# Substitutions in an antibody Fv against a bacterial Hpt protein

Target, bacterial Hpt protein: MMKLPLIDWEKCVELVSGNKDLAKNLLDLFFHHLPLSHNDITSAYDKKDFKRLSDQLHKLYGACCYCAVPTLTQAINQLSEAIKTKQDMMLEKLFQNLNQEIEAVKREYGKWSEEVL

Starting Fv, with heavy (HC) and light (LC) chains each numbered sequentially: VH: EVKLVESGGGLVKPGGSLKLSCAASGFDIEYSVMSWVRQTPEKRLEWVATIFVLYDIVYSLDSVKGRFTFFRDNARNTLYLQMSSLRSEDTAMYFCSRRDGLSGDDYWGQGTLVTVSS VL: DVLMTQTPLSLPVGLGDQASISCRSSQSLQHSEGKYFLEWYLQKPGQSPKLLIYKASKRESGVPDRFSGSGSGTDFTLKISRVEAEDLGVYYCFQGGGTPSTFGGGTKLEIK

Structure prediction before any mutation:
Amino acid sequence: MMKLPLIDWEKCVELVSGNKDLAKNLLDLFFHHLPLSHNDITSAYDKKDFKRLSDQLHKLYGACCYCAVPTLTQAINQLSEAIKTKQDMMLEKLFQNLNQEIEAVKREYGKWSEEVL
Amino acid sequence: EVKLVESGGGLVKPGGSLKLSCAASGFDIEYSVMSWVRQTPEKRLEWVATIFVLYDIVYSLDSVKGRFTFFRDNARNTLYLQMSSLRSEDTAMYFCSRRDGLSGDDYWGQGTLVTVSS
Amino acid sequence: DVLMTQTPLSLPVGLGDQASISCRSSQSLQHSEGKYFLEWYLQKPGQSPKLLIYKASKRESGVPDRFSGSGSGTDFTLKISRVEAEDLGVYYCFQGGGTPSTFGGGTKLEIK
């Protein structure tokens, strides 16, 4: 059984043609902005503002294109698709899954800051 | 399906200015890592800049800092390179490119020629 | 800056011959044990560069298996086992691991 990693460092470096310093800077920028993005998404979801929610998910997806966070990316895509296809019965489950994946990648990033850096 | 088209090249005197365009289709430039690479008349390739468009972060050659500025128009899906204080050594074919790190697929435009000559 | 030195500058070959192009970097290109971020490009006449090899040894999609990359540390080689007319052009090695990113000076593969 092959599980997608929370943060795929090898892929982060590949996205910038082997430049580790740039990959780290992009990863650090991603996690610097993530709490604000999460708050905006949660606010939009709680208010049932689906236009704003879709915009905020699209913005977060764009940030995921600069570093490889595959399970979070999958969660964003699933929620975005459910909104677009009006699968209202799935929204709460997919939103809670997104929240779980955001917290998971934040914990994984925290482990990286404890390494010899 | 992915396509990049450069334009705006031409002949300009030293000290002059040009604005290059890189029009993209088949992907969103806003969420891309874009590069400018130039090729001299001697056929040497030189990386000029990498732009992380979402964050407006630019890494560039020291020799072009302060002379070249990079900006985008997300509505037109186009990246711009504003060149000023041009020098003869800036003469080159200018390419924009995007690299997909997962597949290894790279995408380059055809280039636009900049000639700096008196 | 990471200096990328290619040899030879010009490589005349006969069709069907093996060709070998060397690239040496001024610093190690090692990302992790056994993994090196070194790329090879081919620019055919009148065209833009096209990626052939990434991670020192991995062929880009659609690249024939007669192309192979090898090497480690600072010394890398591109081999073409049987040169065809479509292989003619200028080959460049490239590293993006340091800023600035740098290309080798190029090797022109041409018919003898």

All structures and binding effects here are computed predictions, not experimental measurements.

## Round 1: HC Tyr55Met

The predicted effect of HC Tyr55Met was negative. In CDR-H2, the tyrosine had lain against target Leu29 and Tyr66. Methionine kept both and also reached Phe30, so a flexible chain may have filled this hydrophobic patch less well than a rigid ring. The starting Fv remained the working design.

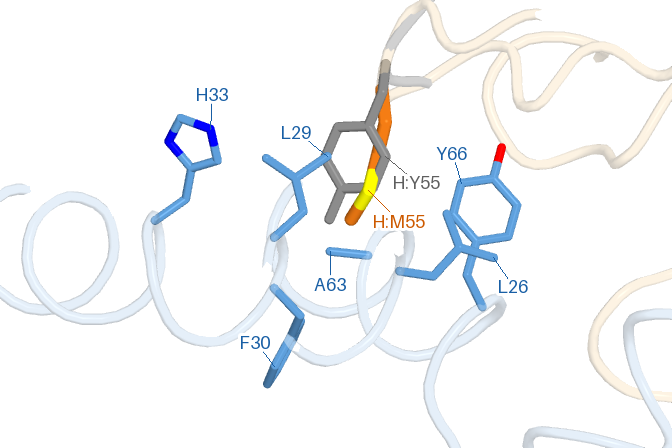
HC Tyr55Met near target Leu29, Phe30 and Tyr66, with the old side chain gray, the new one orange and target residues blue. The close-ups each come from a single predicted structure, whose polar contacts are dashed; only those that persist from model to model count as bonds in the text.

## Round 2: HC Ser32Tyr/Val33Tyr/Phe52Met

HC Ser32Tyr/Val33Tyr/Phe52Met was expected to reduce affinity and was dropped. All three original residues had engaged target Tyr66, and HC Phe52 had also covered Val16, Leu22 and Leu26. The variant could not be placed reliably, leaving crowding or lost packing as guesses.

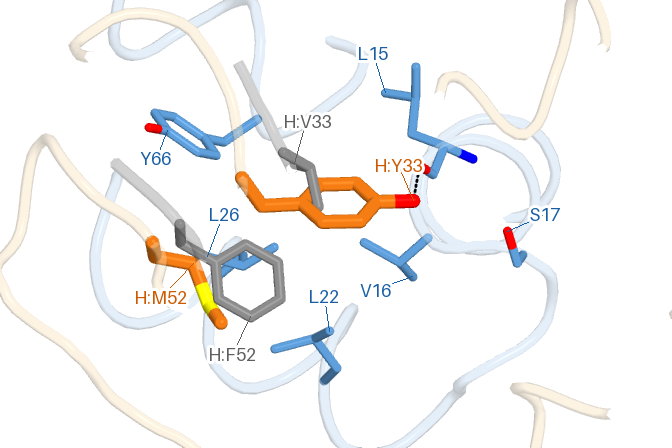
HC Val33Tyr/Phe52Met near target Val16, Leu22, Leu26 and Tyr66.

## Round 3: HC Leu54Arg

HC Leu54Arg left predicted affinity essentially unchanged. Arginine preserved leucine's packing on target Ala63 and Tyr66, probably through its aliphatic stem, and the backbone hydrogen bond to Tyr66 survived. It also lay against target Lys59 and hydrogen-bonded to its backbone, without evident benefit. Leucine stayed.

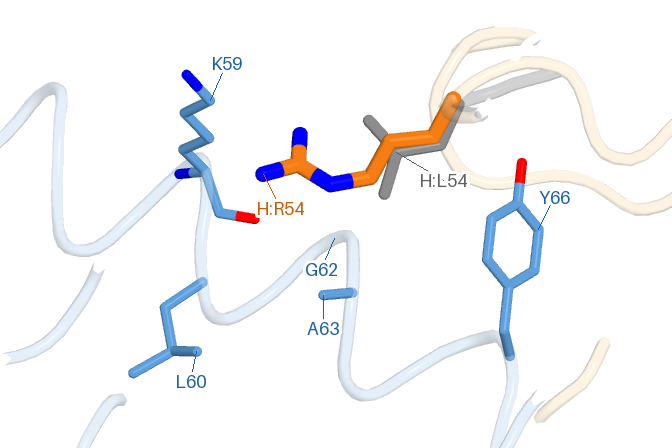
HC Leu54Arg beside target Lys59, Ala63 and Tyr66.

## Round 4: LC Lys35Tyr/Phe37Ile/Gly98Asn

For LC Lys35Tyr/Phe37Ile/Gly98Asn, the predicted effect was strongly negative. In CDR-L1, the lysine had met target Glu10 and the phenylalanine had covered Val13, Glu14 and Gly18, while the CDR-L3 glycine only grazed Asn19. No dependable structure emerged to show which substitution mattered, and all were discarded.

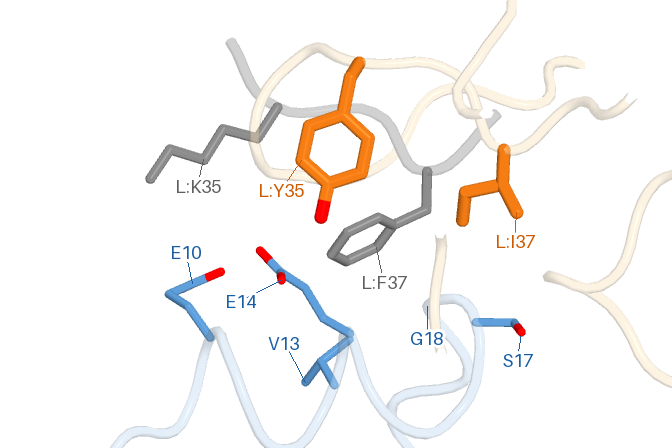
LC Lys35Tyr/Phe37Ile near target Glu10, Val13, Glu14 and Gly18.

## Round 5: HC Tyr55Leu and LC His31Asn/Lys55Arg

Combining HC Tyr55Leu with LC His31Asn/Lys55Arg was expected to reduce affinity sharply. The set altered the ring on target Leu29 and Tyr66, the histidine against Val13 and Lys20, and the lysine salt-bridged to Glu14. The resulting binding mode was too uncertain to interpret, and the working design stood.

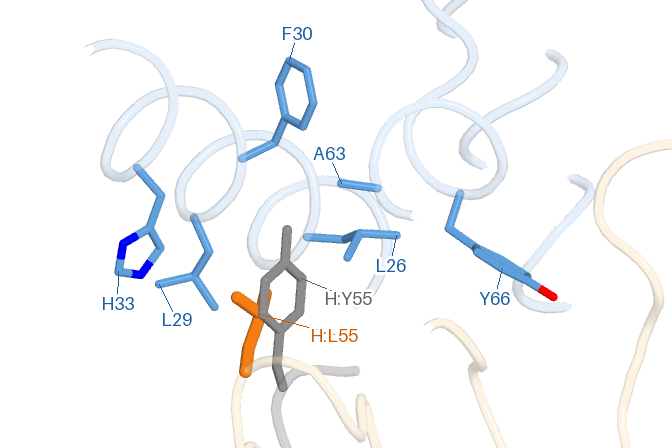
HC Tyr55Leu near target Leu29 and Tyr66.

## Round 6: HC Tyr55His

HC Tyr55His had a negative predicted effect. Histidine still touched target Leu29 but lost Tyr66, and new contacts elsewhere did not compensate. Together with the methionine result, this suggested a preference for a large aromatic ring, and tyrosine was retained.

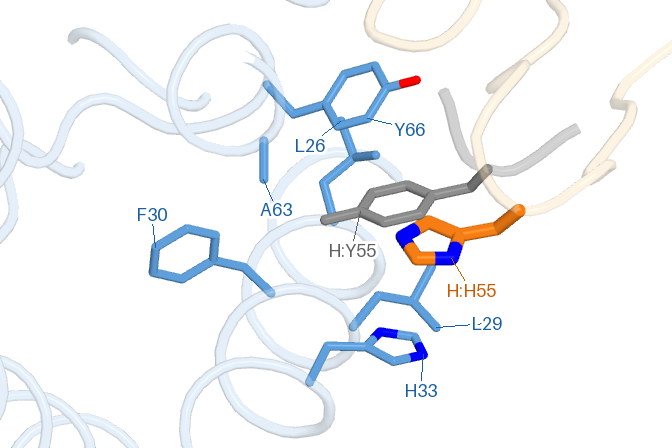
HC Tyr55His beside target Leu29 and Tyr66.

## Round 7: HC Tyr31Ser/Leu102Gln and LC Phe37Leu

The predicted effect of HC Tyr31Ser/Leu102Gln with LC Phe37Leu was neutral. The serine kept target Gly62 but lost His58, and LC Leu37 kept Gly18 but lost Val13 and Glu14. New packing of HC Gln102 on target Tyr61 and a backbone hydrogen bond from LC Gly97 to Ser17 may have offset those losses. The set was not adopted.

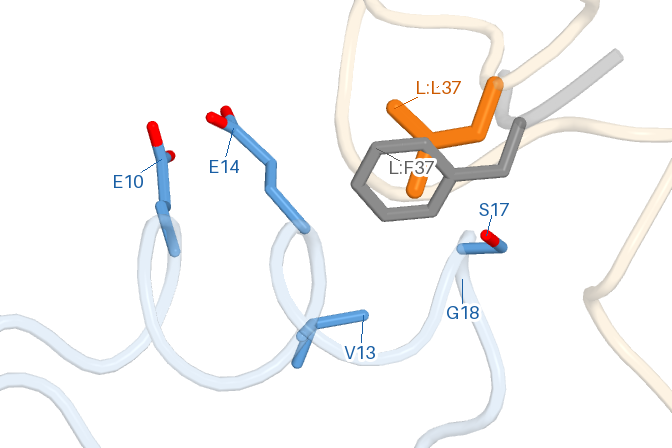
LC Phe37Leu near target Val13, Glu14 and Gly18.

## Round 8: HC Val33Phe

HC Val33Phe was expected to enhance affinity and entered the working design. Like valine, this CDR-H1 phenylalanine packed on target Tyr66, but its broader face plausibly filled the space better. Elsewhere, HC Tyr31 gained contact with target Lys59, and LC Glu39 hydrogen-bonded to Ser17. That bond had also appeared in rounds 1 and 6, so it seemed an unlikely explanation by itself.

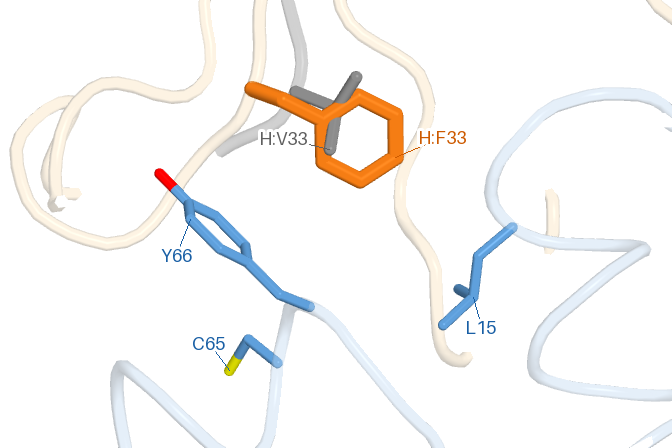
HC Val33Phe beside target Leu15, Cys65 and Tyr66.

## Round 9: HC Tyr31Phe and LC Phe37Tyr/Gly97Phe

The predicted effect was positive for HC Tyr31Phe with LC Phe37Tyr/Gly97Phe, and all three were carried forward. The aromatic swaps kept their partners: target His58, Lys59 and Gly62 for HC Phe31, and Val13, Glu14, Ser17 and Gly18 for LC Tyr37. LC Phe97 traded glycine's backbone bond with target Ser17 for packing on Gly18, whose lack of a side chain lets a ring approach closely. LC His31 also gained a hydrogen bond to target Glu10 as LC Lys35 lost its packing there. No single substitution could be credited.

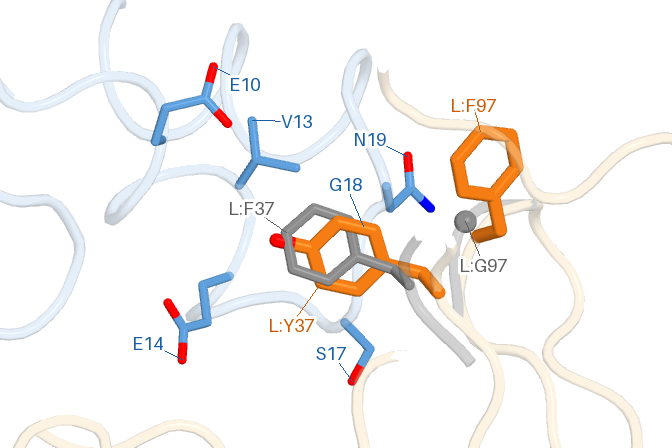
LC Phe37Tyr/Gly97Phe around target Glu14, Ser17 and Gly18.

## Round 10: HC Ile57Val and LC Gly96Gln/Gly98Ser

HC Ile57Val with LC Gly96Gln/Gly98Ser was expected to enhance affinity and joined the working design. LC Gln96 packed against and hydrogen-bonded to target Ser17, which glycine had only brushed, while LC Glu39 lost its bond to that serine. HC Val57 drew back from target Leu29, and LC Ser98 remained marginal to Asn19. Replacing glycines might have steadied CDR-L3.

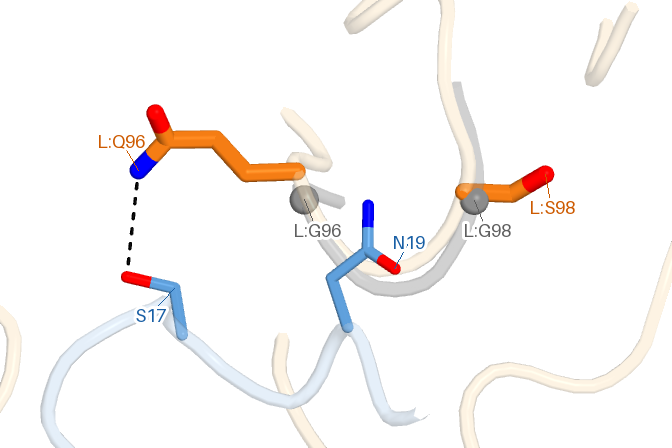
LC Gly96Gln/Gly98Ser near target Ser17 and Asn19.

## Round 11: LC Gln96Gly

Reverting with LC Gln96Gly made little predicted difference. The glutamine's contacts with target Ser17 vanished, but LC Glu39 recovered its hydrogen bond there, perhaps standing in. Glutamine stayed, although it apparently did not account for the previous gain.

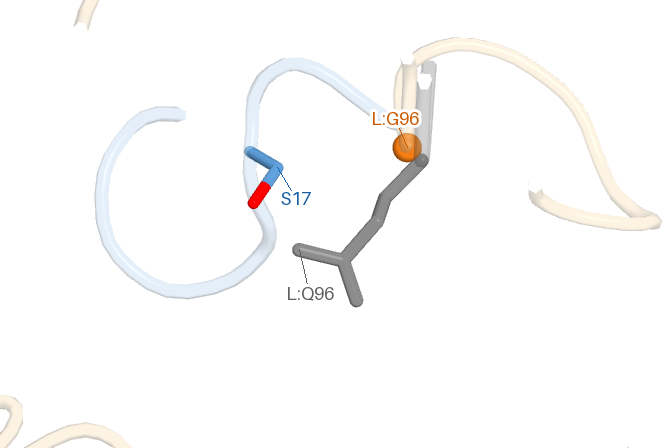
LC Gln96Gly beside target Ser17.

## Round 12: HC Phe52Ile

HC Phe52Ile was expected to leave affinity about the same. Isoleucine held target Leu26 and Tyr66 but lost Leu22. HC Val53 and Leu54 lost their backbone bonds to Tyr66, and HC Tyr55 its packing there. In apparent compensation, the HC Glu30 backbone bonded to Tyr66, HC Phe33 reached Leu26 and HC Val57 reached Leu29. Phenylalanine was kept.

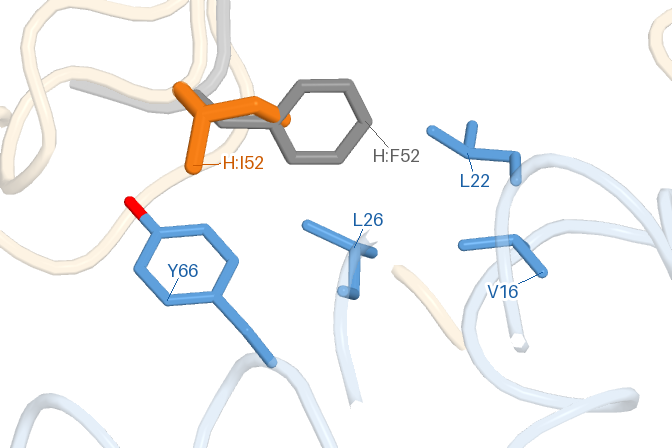
HC Phe52Ile near target Leu22, Leu26 and Tyr66.

## Round 13: HC Tyr55Trp

With HC Tyr55Trp, the predicted effect was neutral. Tryptophan kept tyrosine's contacts with target Leu29, His33 and Tyr66 and added Phe30 and Ala63. This fitted a preference for a large aromatic, with no evident reward for extra bulk, and tyrosine remained.

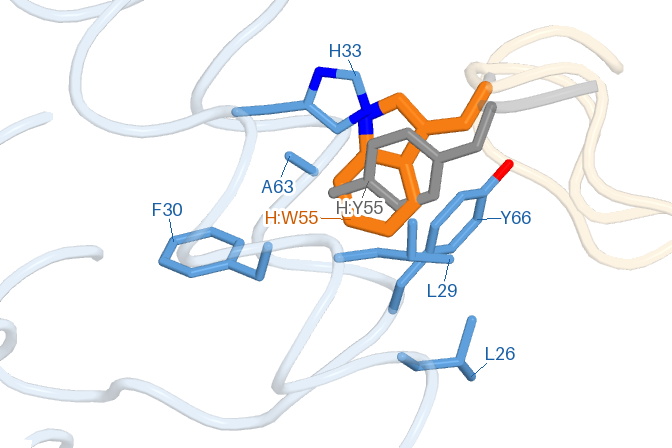
HC Tyr55Trp among target Leu29, Phe30, His33, Ala63 and Tyr66.

## Round 14: HC Val53Ala

HC Val53Ala was expected to reduce affinity and was set aside. The backbone hydrogen bond to target Tyr66 persisted, and LC Lys35 even gained a salt bridge to Glu14, so the contacts did not explain the loss.

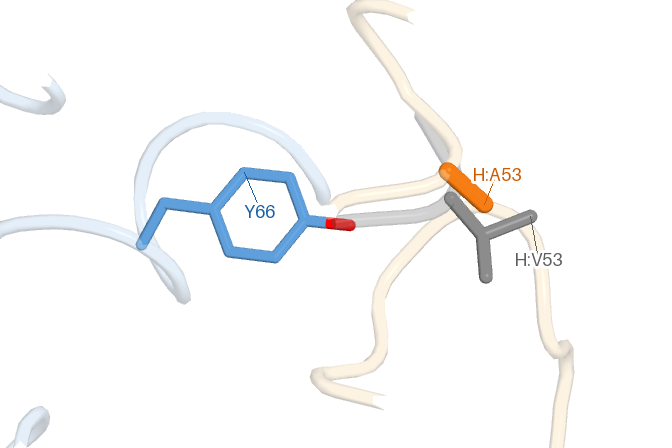
HC Val53Ala beside target Tyr66.

## Round 15: HC Phe52Ile/Val53Ala and LC Gln96Gly

Together, HC Phe52Ile/Val53Ala and LC Gln96Gly had no appreciable predicted effect. Contacts shifted much as in round 12: HC Ile52 lost target Leu22, and HC Ala53 and Leu54 made no backbone bonds to Tyr66. LC Gly96 only skimmed Ser17. Alanine's earlier penalty was not apparent, suggesting that it depended on the surrounding residues. The working design was unchanged.

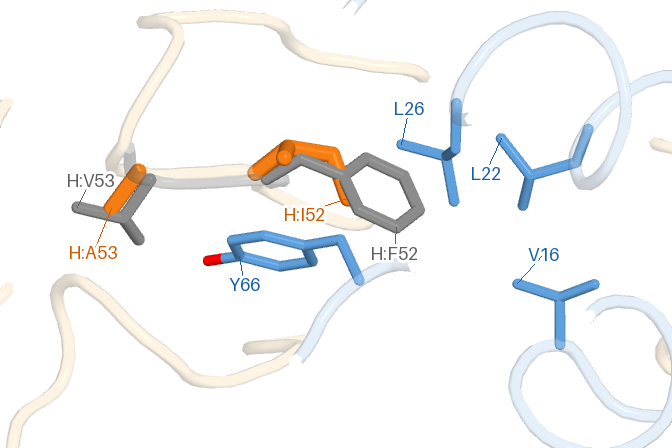
HC Phe52Ile/Val53Ala near target Leu22, Leu26 and Tyr66.

## Round 16: LC Lys55Arg

The predicted effect of LC Lys55Arg was negligible. In CDR-L2, arginine preserved the salt bridge to target Glu14 but not lysine's packing, and HC Leu102 lost contact with target Leu15. Either positive side chain seemed adequate, and lysine stayed.

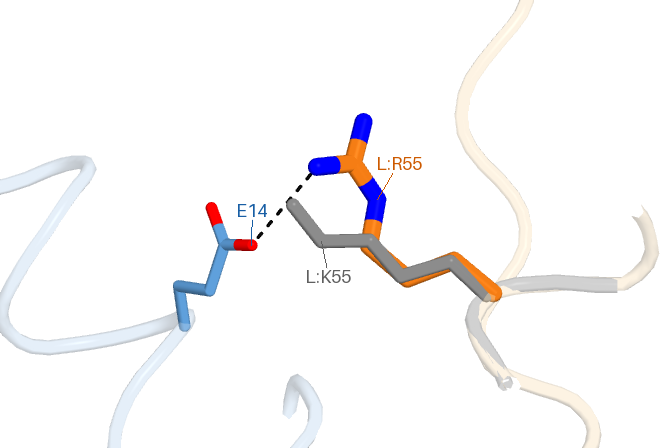
LC Lys55Arg beside target Glu14.

## The final design

The best design came from round 10, carrying HC Tyr31Phe/Val33Phe/Ile57Val and LC Phe37Tyr/Gly96Gln/Gly97Phe/Gly98Ser. Its interface was modelled with confidence, and its predicted affinity was far better than at the start.

Final sequence: VH: EVKLVESGGGLVKPGGSLKLSCAASGFDIEFSFMSWVRQTPEKRLEWVATIFVLYDVVYSLDSVKGRFTFFRDNARNTLYLQMSSLRSEDTAMYFCSRRDGLSGDDYWGQGTLVTVSS VL: DVLMTQTPLSLPVGLGDQASISCRSSQSLQHSEGKYYLEWYLQKPGQSPKLLIYKASKRESGVPDRFSGSGSGTDFTLKISRVEAEDLGVYYCFQQFSTPSTFGGGTKLEIK

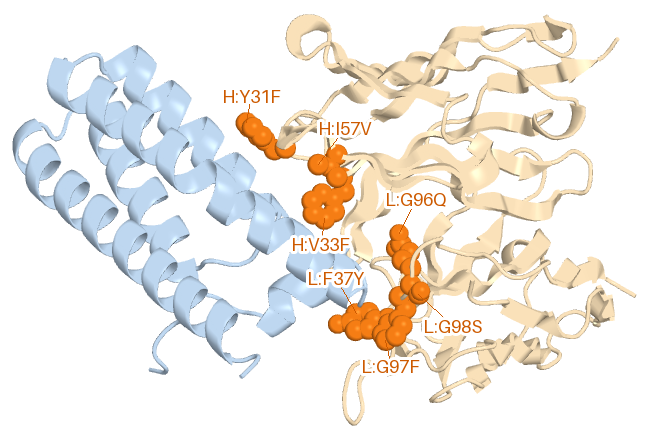
The final complex, with the target pale blue, the Fv pale orange and side chains that differ from the start as orange spheres.

## What this target wants from a binder

The predictions favored hydrophobic heavy-chain packing around target Tyr66. Phenylalanine at HC 33, which finally also touched target Leu15 and Val16, was the only gain traced to one substitution. HC 55 preferred tyrosine or tryptophan against target Leu29, and HC 52 accepted phenylalanine or isoleucine against Leu26. HC Ser32, Val53 and Leu54 supplied backbone bonds to Tyr66, while HC Phe31 covered target His58 and Gly62.

On the light chain, the favored design offered a positive charge at LC 55 for target Glu14, LC His31 and Lys35 for Glu10, and aromatic rings at LC 37 and 97 over Gly18, although those rings were never tested alone.

The predictions argued against methionine or histidine at HC 55, alanine alone at HC 53, and the combinations in rounds 2, 4 and 5, each of which removed an interface aromatic among other changes. Extra contacts alone did not reliably improve predicted affinity.